Designing a nanobody against a putative gamma-glutamylcyclotransferase

A loop phenylalanine, flanked by methionine and leucine, marks the site considered here on a putative gamma-glutamylcyclotransferase from Oxalobacteraceae. All structures and outcomes below are computed from models of the interface, not measured.

Target sequence: MSTPIFTYGSLMFLQVWSRVVRGSYRSAPATLAGHARFALKDETYPGVIVQADSKVAGLLYFEVSAPDVAALDAFEGHEYRRVPVGVTLESGETVEAHTYLYLLPEKLSDSPWLPEAFQMERFIGSYCREKLGE

Starting nanobody: EVQLVESGGGLVQPGGSLRLSCAASGFTFSYYAMGWFRQAPGQEREFVAAISAFIGDTDYSDSAEGRFTISRDNAKNTVYLQMNSLKPEDTGVYFCARSLYAHPSDDYDVWGQGTQVTVSS

This is the structural model for those sequences.
């Protein structure tokens, strides 16, 4: 059993992804409509919430194994919930996938989260060490 | 619509340096891995370097390792190849390419028209 996973934050980066999952998976750019991505207050990573007329650009990882989905669930923790969503590939094809919806909107800032500004070393040094025991 | 345009090639003496640029348009540049390839006359096109999406992990051929540096500027939709310590063997047409994926692979679907690099005294 495998599941397509749409990522929009730290998991888009191979340096983070490969610390969480054991398998190797292809990924491709995709868009999630009806949602918005915001930076968390005082953190390096984002949350996505439902928001009409907005969309989120991210990466779709194809065919993620059940053990690796469980690892992703554990990594995201209790502030996120994995939910089914439809995402659109650059080809226009729609794929049924899962993504991680952020559950605590009060912790989101008003600022959009920008992938090009992601502070990878800060993220790995704090969040990854806490969640992965590194 | 999807377009890659290389520039920065030219004639240089052995030991010299060149910086190639590849301007991308028509797609969400930062989400794709990019590569540089080269082709000498009568030879097959060969891999030189690749860089993954976003911050970018890099990969190099044996001949490029230690002399060439691939980088990207996502704000300018541009990928670069800094070539140092050039040798006559580096002569060829250099092509920028877009991967189908966010991480380096052997699958490239869009190619530029190339820029000539000639290393000769």
């Amino acid at each position: 059993m495998s599941t397509p996973i749409f990522t929009y934050g730290s998991l888009m980066f191979l340096q983070v992804w490969s610390r969480v999952v054991r398998g190797s998976y292809r990924s491709a750019p995709a868009t999630l409509a009806g949602h918005a991505r915001f930076a968390l207050k005082d953190e390096t990573y984002p949350g996505v919430i439902v928001q009409a007329d907005s969309k989120v650009a991210g990466l779709l990882y194809f065919e993620v194994s059940a053990p690796d989905v469980a690892a992703l669930d554990a990594f995201e923790g209790h502030e996120y919930r994995r939910v089914p969503v439809g995402v659109t590939l650059e080809s226009g094809e729609t794929v049924e996938a899962h993504t991680y919806l952020y559950l605590l909107p009060e912790k989101l800032s008003d600022s959009p989260w920008l992938p090009e500004a992601f502070q990878m070393e800060r993220f790995i040094g704090s969040y990854c060490r806490e969640k992965l025991g590194e | 619509e999807v377009q890659l345009v290389e520039s920065g090639g030219g004639l240089v003496q052995p030991g010299g340096s060149l910086r190639l640029s590849c301007a991308a348009s028509g797609f969400t540049f930062s989400y794709y891995a990019m590569g540089w390839f080269r082709q000498a006359p009568g030879q097959e096109r060969e891999f030189v370097a690749a860089i993954s999406a976003f911050i970018g992990d890099t990969d190099y051929s044996d001949s490029a390792e230690g002399r060439f540096t691939i980088s990207r500027d996502n704000a300018k939709n541009t990928v670069y190849l800094q070539m140092n310590s050039l040798k006559p063997e580096d002569t060829g047409v250099y092509f920028c390419a877009r991967s189908l994926y966010a991480h380096p692979s052997d699958d490239y679907d869009v190619w530029g028209q190339g820029t000539q690099v000639t290393v000769s005294s």

Numbering runs sequentially along each chain, without an antibody scheme. Mutations are always in the binder and are made on the working design, the best so far.

Mutant 1. The starting nanobody has no reliable placement on the target, so Tyr31 in CDR1 and Phe54 in CDR2 have no assignable contacts. What does Tyr31Val/Phe54Trp do? Prediction: It gives a poorer predicted binder, and the start is retained. The placement remains uncertain, so contacts cannot explain why.

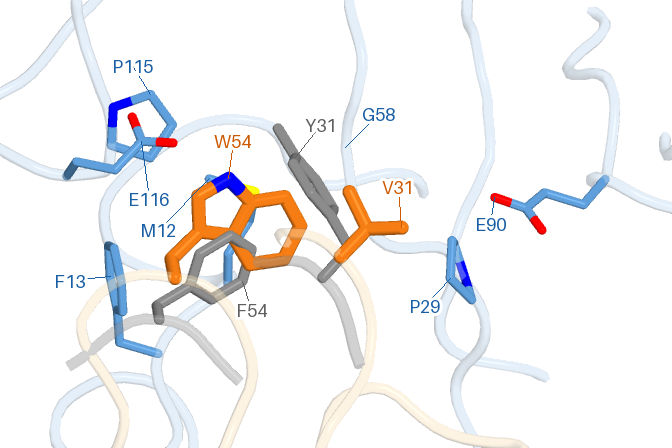
Tyr31Val/Phe54Trp, with old side chains gray, new ones orange, and target residues including Phe13 and Pro29 blue. Only one of the repeated predictions is pictured each time, with dashes for its possible hydrogen bonds; only those that persist from model to model count as bonds in the text.

Mutant 2. Asp57 in CDR2 and Tyr101 in CDR3 likewise lack assignable partners. How does Asp57Glu/Tyr101Ser fare? Prediction: Predicted binding is improved, and this becomes the working design. A defined pose appears, with Glu57 against target Leu14 and Gln15, and Ser101 against target Arg26 and Ser27. Longer reach at 57, less bulk at 101, or both may help.

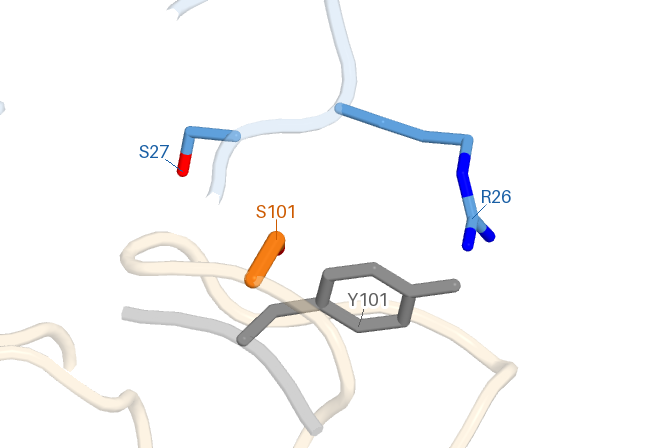
Tyr101Ser with target Arg26 and Ser27.

Mutant 3. Tyr31 lies against target Pro29, Ala57, Gly58 and Leu59 and hydrogen-bonds to that alanine's backbone, while Pro104 in CDR3 grazes target Leu14. What follows from Tyr31Met/Pro104Leu? Prediction: This is a far better predicted binder, and both mutations are kept. Met31 contacts target Pro29, Ala57 and Gly58, while Leu104 has no consistent partner. The pose shifts, giving hydrogen bonds from Glu57 to target Gln15, Ser101 to target Ser27, and His103 to the target's Met12 backbone. These may outweigh the losses, which include binder Tyr32's hydrogen bond to target Glu90.

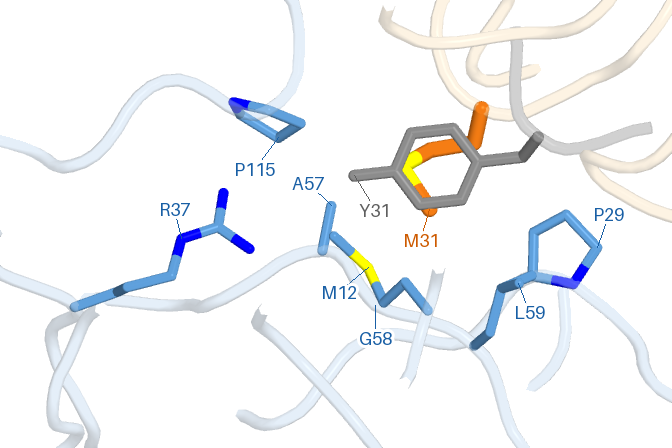
Tyr31Met with target Pro29, Ala57, Gly58 and Leu59.

Mutant 4. Thr28 in CDR1 hydrogen-bonds to target Glu90 through backbone and side chain, and Phe54 rests against target Met12, Phe13 and Pro115. What does Thr28Val/Phe54Met change? Prediction: Predicted binding is reduced. Val28, lacking a hydroxyl, only brushes target Ala57, while Met54 keeps the same partners. Binder Arg98 gains a salt bridge to target Glu90, apparently too little to offset losing Ser101's hydrogen bond and His103's packing against target Leu59 and Tyr61.

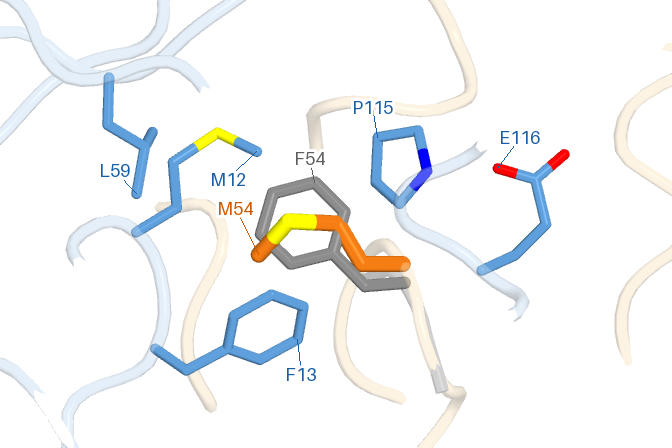
Phe54Met with target Met12, Phe13 and Pro115.

Mutant 5. In CDR3, Leu100 skims target Ser27, Ala28 and Pro29, and Ser101 hydrogen-bonds to target Ser27. What about Leu100Ile/Ser101Ile? Prediction: Predicted binding is greatly reduced, and no dependable pose remains. Isoleucine cannot supply serine's hydroxyl, and adjacent branched side chains may crowd the target strand.

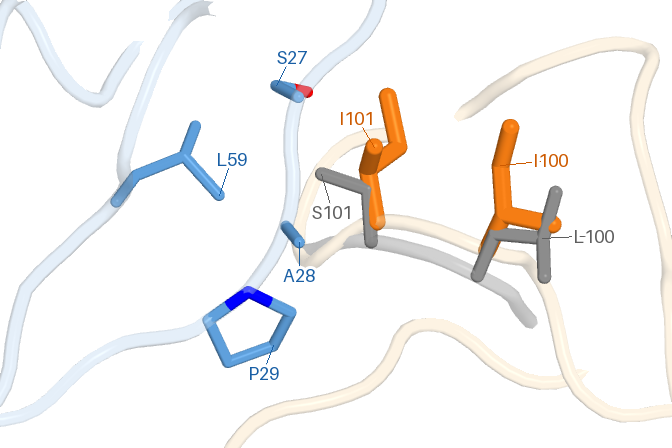
Leu100Ile/Ser101Ile with target Ser27, Ala28, Pro29 and Leu59.

Mutant 6. Leu100 makes those same light contacts, while Asp109 in CDR3 has no regular partner. How does Leu100Thr/Asp109Thr compare? Prediction: It is a better predicted binder and becomes the working design. The mutated positions' contacts are unchanged, but binder Arg98 forms a salt bridge with target Glu90, which parts from binder Thr28 and Tyr32. Removing Asp109's charge may free the arginine, though neither mutation is tested alone.

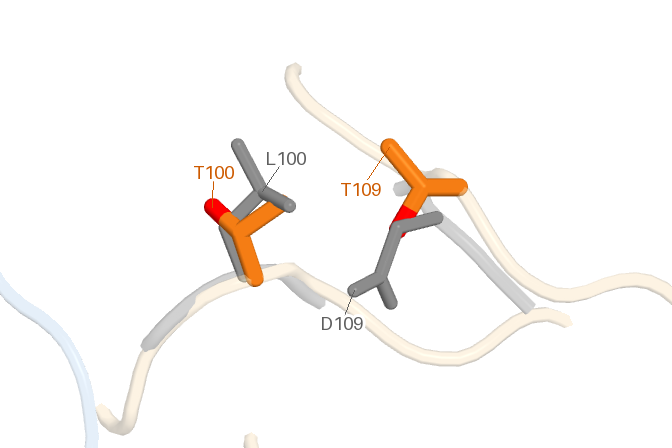
Leu100Thr/Asp109Thr, with no target residue near enough to draw.

Mutant 7. Met31 contacts target Pro29, Ala57 and Gly58. His103 in CDR3 hydrogen-bonds to the target's Met12 backbone amid target Leu14, Leu59 and Tyr61. What does Met31Tyr/His103Tyr do? Prediction: The mutant is a far poorer predicted binder and cannot be placed reliably. Tyr31 was compatible with an earlier pose, so suspicion falls more on the larger ring at 103.

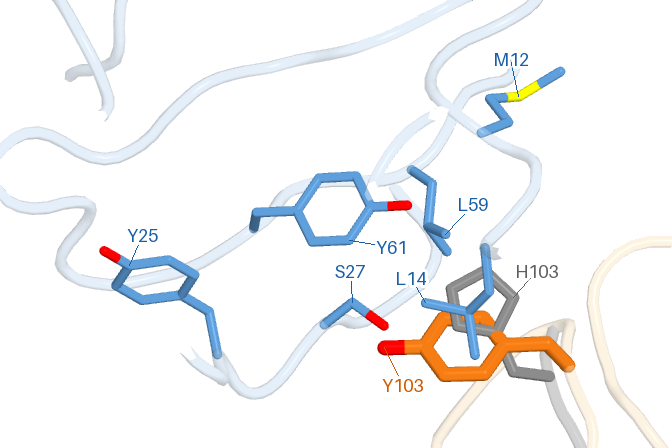
His103Tyr laid onto the earlier design's pose, with target Met12, Leu14, Leu59 and Tyr61.

Mutant 8. Glu57 hydrogen-bonds to target Gln15, and His103 to the target backbone. What comes of Glu57Gln/His103Val? Prediction: Predicted binding is sharply reduced, leaving the pose uncertain. Glutamine can still hydrogen-bond whereas valine's side chain cannot, making position 103 the likelier cause.

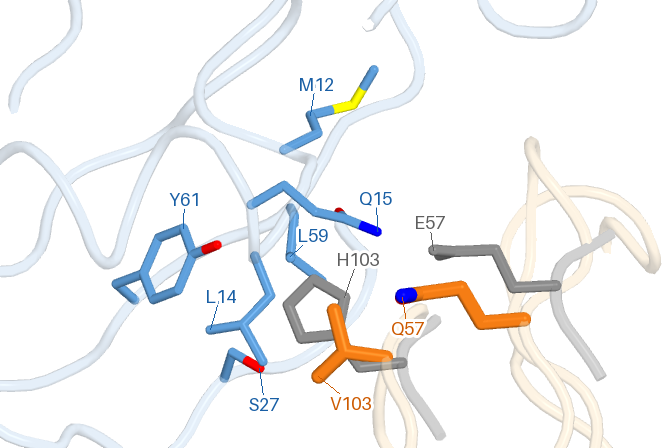
Glu57Gln/His103Val with target Met12, Leu14, Gln15 and Tyr61.

Mutant 9. In CDR1, Phe27 grazes target Glu90 and Tyr32 leans on target Pro29. How does Phe27Glu/Tyr32Phe fare? Prediction: It is a much poorer predicted binder. Phe32 contacts target Pro29 and Glu90, Glu27 finds no lasting partner, and binder Ser101 and His103 lose their hydrogen bonds. Phe27 may support the loop's shape, and an acid near target Glu90 could be repelled.

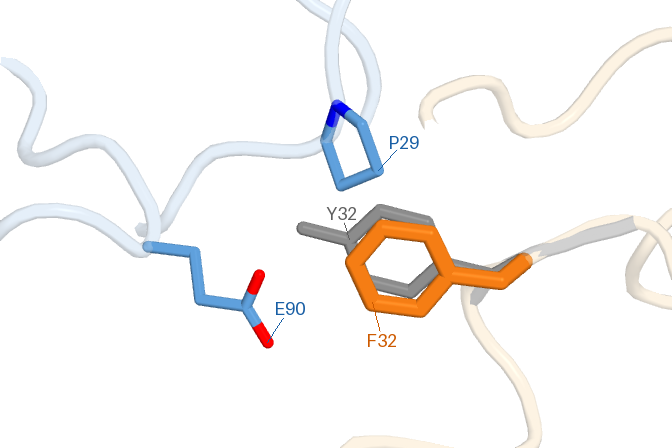
Tyr32Phe with target Pro29 and Glu90.

Mutant 10. Phe54 sits against target Met12, Phe13 and Pro115, and its neighbor Ile55 against target Phe13 and Glu116. What results from Phe54Trp/Ile55Pro? Prediction: Predicted binding is greatly reduced. Trp54 keeps the same partners, but Pro55 reaches only target Phe13. Binder Ser101 loses its hydrogen bond, and Ala102 leaves target Leu59. A bigger ring or stiffer backbone may tilt the nanobody.

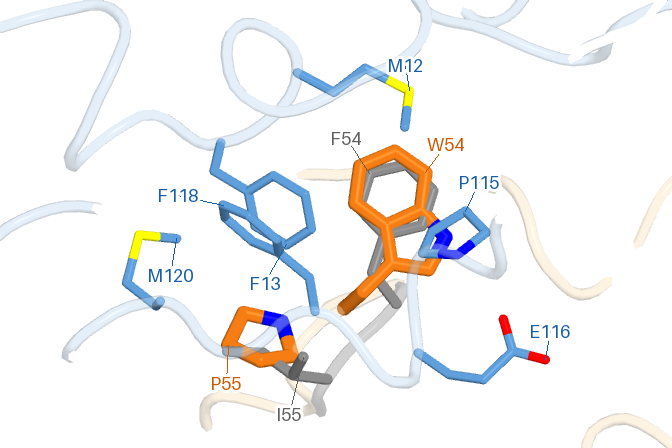
Phe54Trp/Ile55Pro with target Met12, Phe13, Pro115 and Glu116.

Mutant 11. Arg98 in CDR3 pairs with target Glu90, while Thr100 skims target Ser27, Ala28 and Pro29. What does Arg98Gln/Thr100Val do? Prediction: A far poorer predicted binder results. Gln98 has no stable contact, and Val100 only brushes target Ser27. Binder Thr28 and Tyr32 return to target Glu90, but seemingly cannot replace the salt bridge.

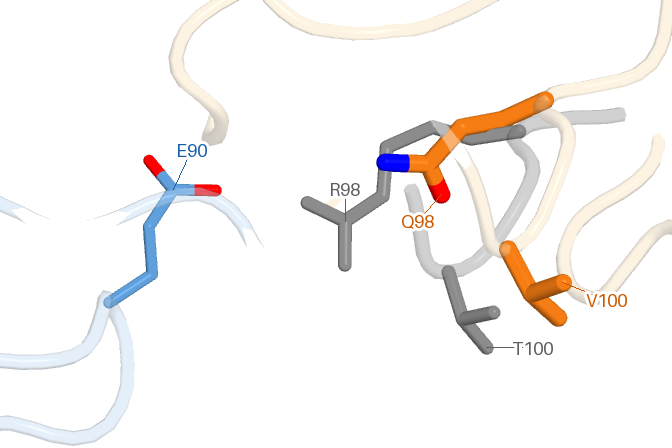
Arg98Gln/Thr100Val with target Glu90.

Mutant 12. Phe54 covers the nonpolar patch around target Phe13, and Arg98 bridges to target Glu90. What about Phe54His/Arg98Tyr? Prediction: Predicted binding is strongly reduced, with no trustworthy pose. A more polar ring probably suits the patch less, and tyrosine offers the glutamate no positive charge.

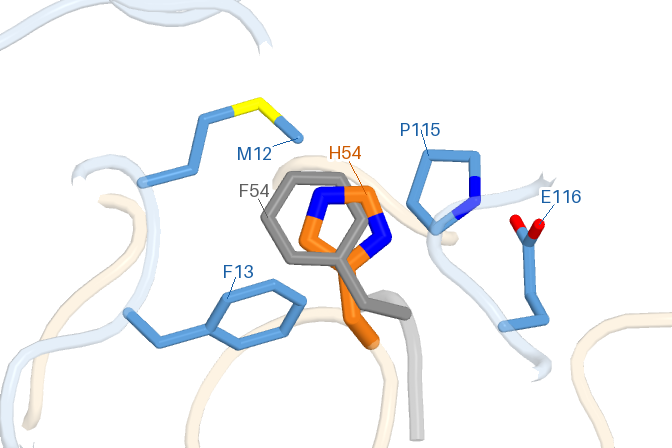
Phe54His with target Met12, Phe13, Pro115 and Glu116.

Mutant 13. Tyr32 touches target Pro29, and Arg98 pairs with target Glu90. How does Tyr32Arg/Arg98Glu compare? Prediction: It is a far poorer predicted binder, and its placement is unresolved. Glu98 would probably repel target Glu90, and arginine at 32 does not rescue the design.

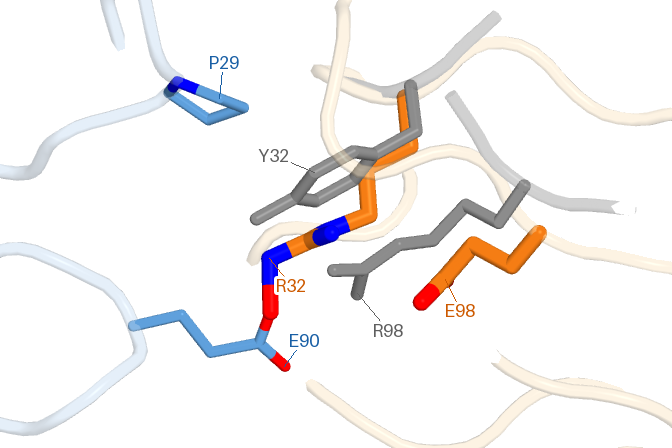
Tyr32Arg/Arg98Glu with target Pro29 and Glu90.

Mutant 14. Glu57 and Ser101 hydrogen-bond to target Gln15 and Ser27, respectively. What follows from Glu57Tyr/Ser101His? Prediction: Predicted binding is much reduced, and no clear pose emerges. Both rings can form hydrogen bonds but may be too bulky to preserve the existing geometry.

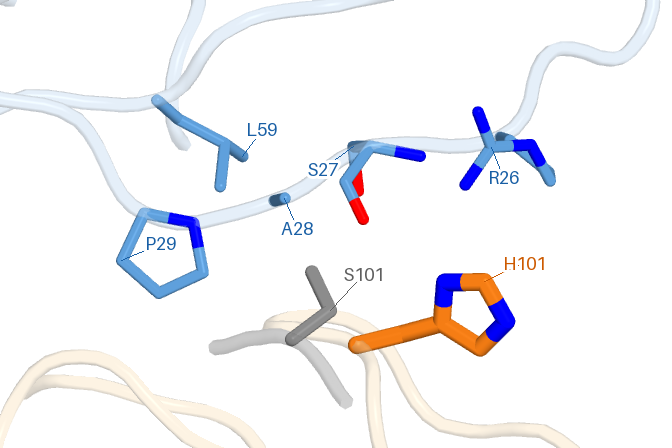
Ser101His with target Arg26, Ser27, Ala28 and Pro29.

Mutant 15. Tyr32 rests on target Pro29, and Ser101 bonds to target Ser27. What does Tyr32His/Ser101Gln change? Prediction: This is a much poorer predicted binder. His32 keeps the proline contact and hydrogen-bonds to target Glu90, but binder Arg98 loses its salt bridge, and Gln101 merely grazes target Ser27. The new bond appears to be a poor trade.

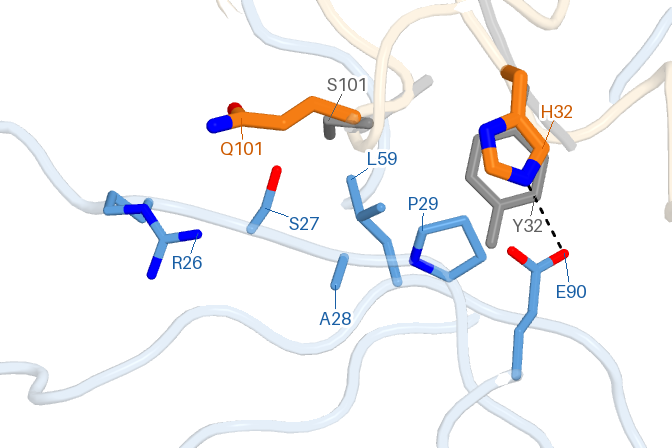
Tyr32His/Ser101Gln with target Ser27, Pro29 and Glu90.

Mutant 16. Phe27 lightly touches target Glu90, and Tyr32 meets target Pro29. What comes of Phe27Asp/Tyr32Leu? Prediction: Predicted binding is greatly reduced, without a settled pose. Removing both aromatic rings may reshape CDR1, and the added acid may again disfavor approach to target Glu90.

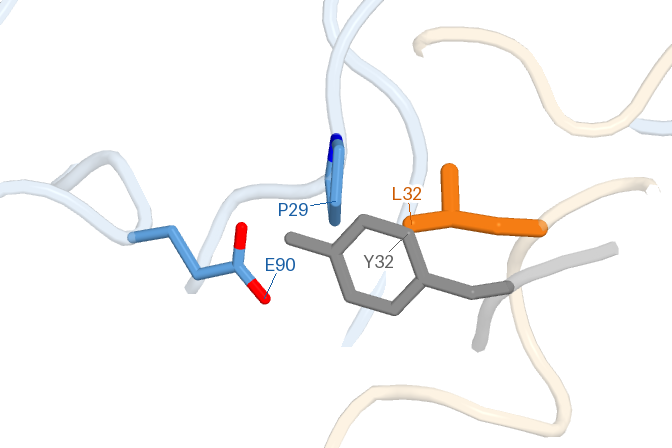
Tyr32Leu with target Pro29 and Glu90.

Mutant 17. Phe54 contacts target Met12, Phe13 and Pro115, while His103 bonds to that methionine's backbone. How does Phe54Tyr/His103Val fare? Prediction: It is a far poorer predicted binder with no reliable placement. Sharing His103Val with mutant 8 points toward the lost histidine, although the added hydroxyl at 54 may contribute.

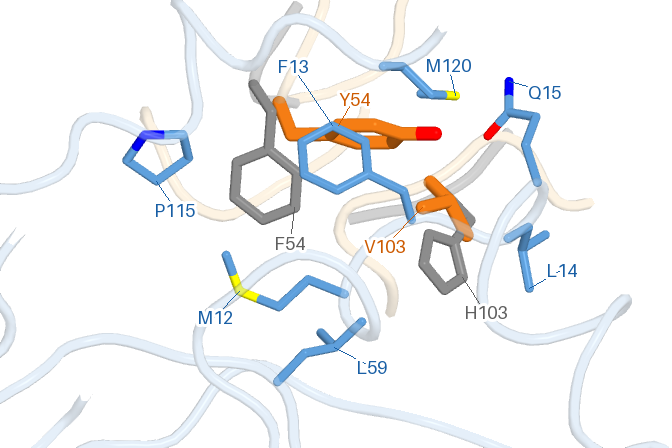
Phe54Tyr/His103Val laid onto the earlier design's pose, with target Met12, Phe13, Leu14 and Pro115.

Mutant 18. Tyr32 lies against target Pro29, and the hydrogen-bonded His103 against target Leu14, Leu59 and Tyr61. What does Tyr32Ala/His103Phe do? Prediction: Predicted binding is sharply reduced, and the pose becomes uncertain. Alanine probably gives up packing, while phenylalanine supplies a ring without histidine's hydrogen-bonding nitrogens.

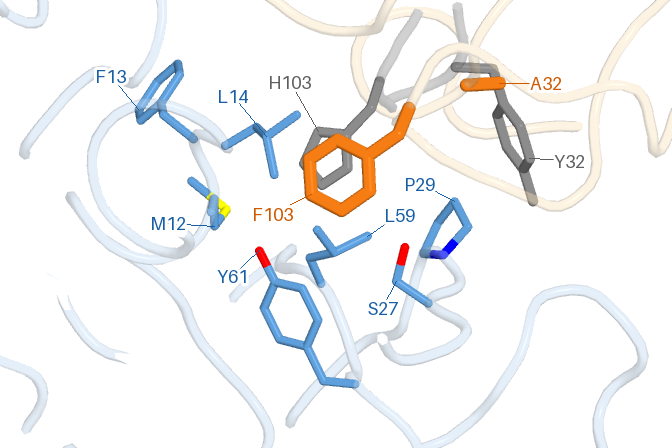
Tyr32Ala/His103Phe with target Met12, Pro29, Leu59 and Tyr61.

The best design overall is mutant 6, carrying Tyr31Met/Asp57Glu/Leu100Thr/Tyr101Ser/Pro104Leu/Asp109Thr. It is a far better predicted binder than the start, with a confidently modelled interface.

Final sequence: EVQLVESGGGLVQPGGSLRLSCAASGFTFSMYAMGWFRQAPGQEREFVAAISAFIGETDYSDSAEGRFTISRDNAKNTVYLQMNSLKPEDTGVYFCARSTSAHLSDDYTVWGQGTQVTVSS

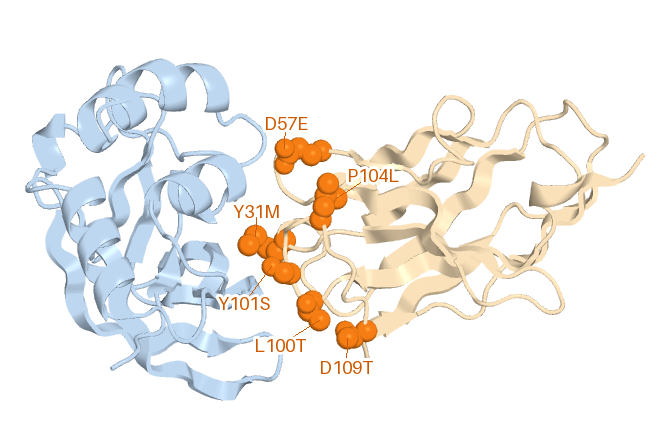
The final complex, with the target pale blue, the binder pale orange, and side chains that differ from the start as orange spheres.

For this target, the predictions favor nonpolar packing combined with a few well-placed polar groups. Binder Met31 and Tyr32 cover target Pro29, hydrophobic Phe54 and Ile55 meet the patch around target Phe13, and small Ala102 sits against target Leu59. The favored polar residues are glutamate at 57 for target Gln15, positively charged arginine at 98 for target Glu90, compact serine at 101 for target Ser27, and histidine at 103, which both packs and hydrogen-bonds to the target's Met12 backbone.

Because mutations come in pairs, these individual preferences remain inferences. Within that limit, the predictions favor keeping binder Tyr32, Phe54 and His103, and avoiding acids at 27, loss of positive charge at 98, and bulky side chains at 101.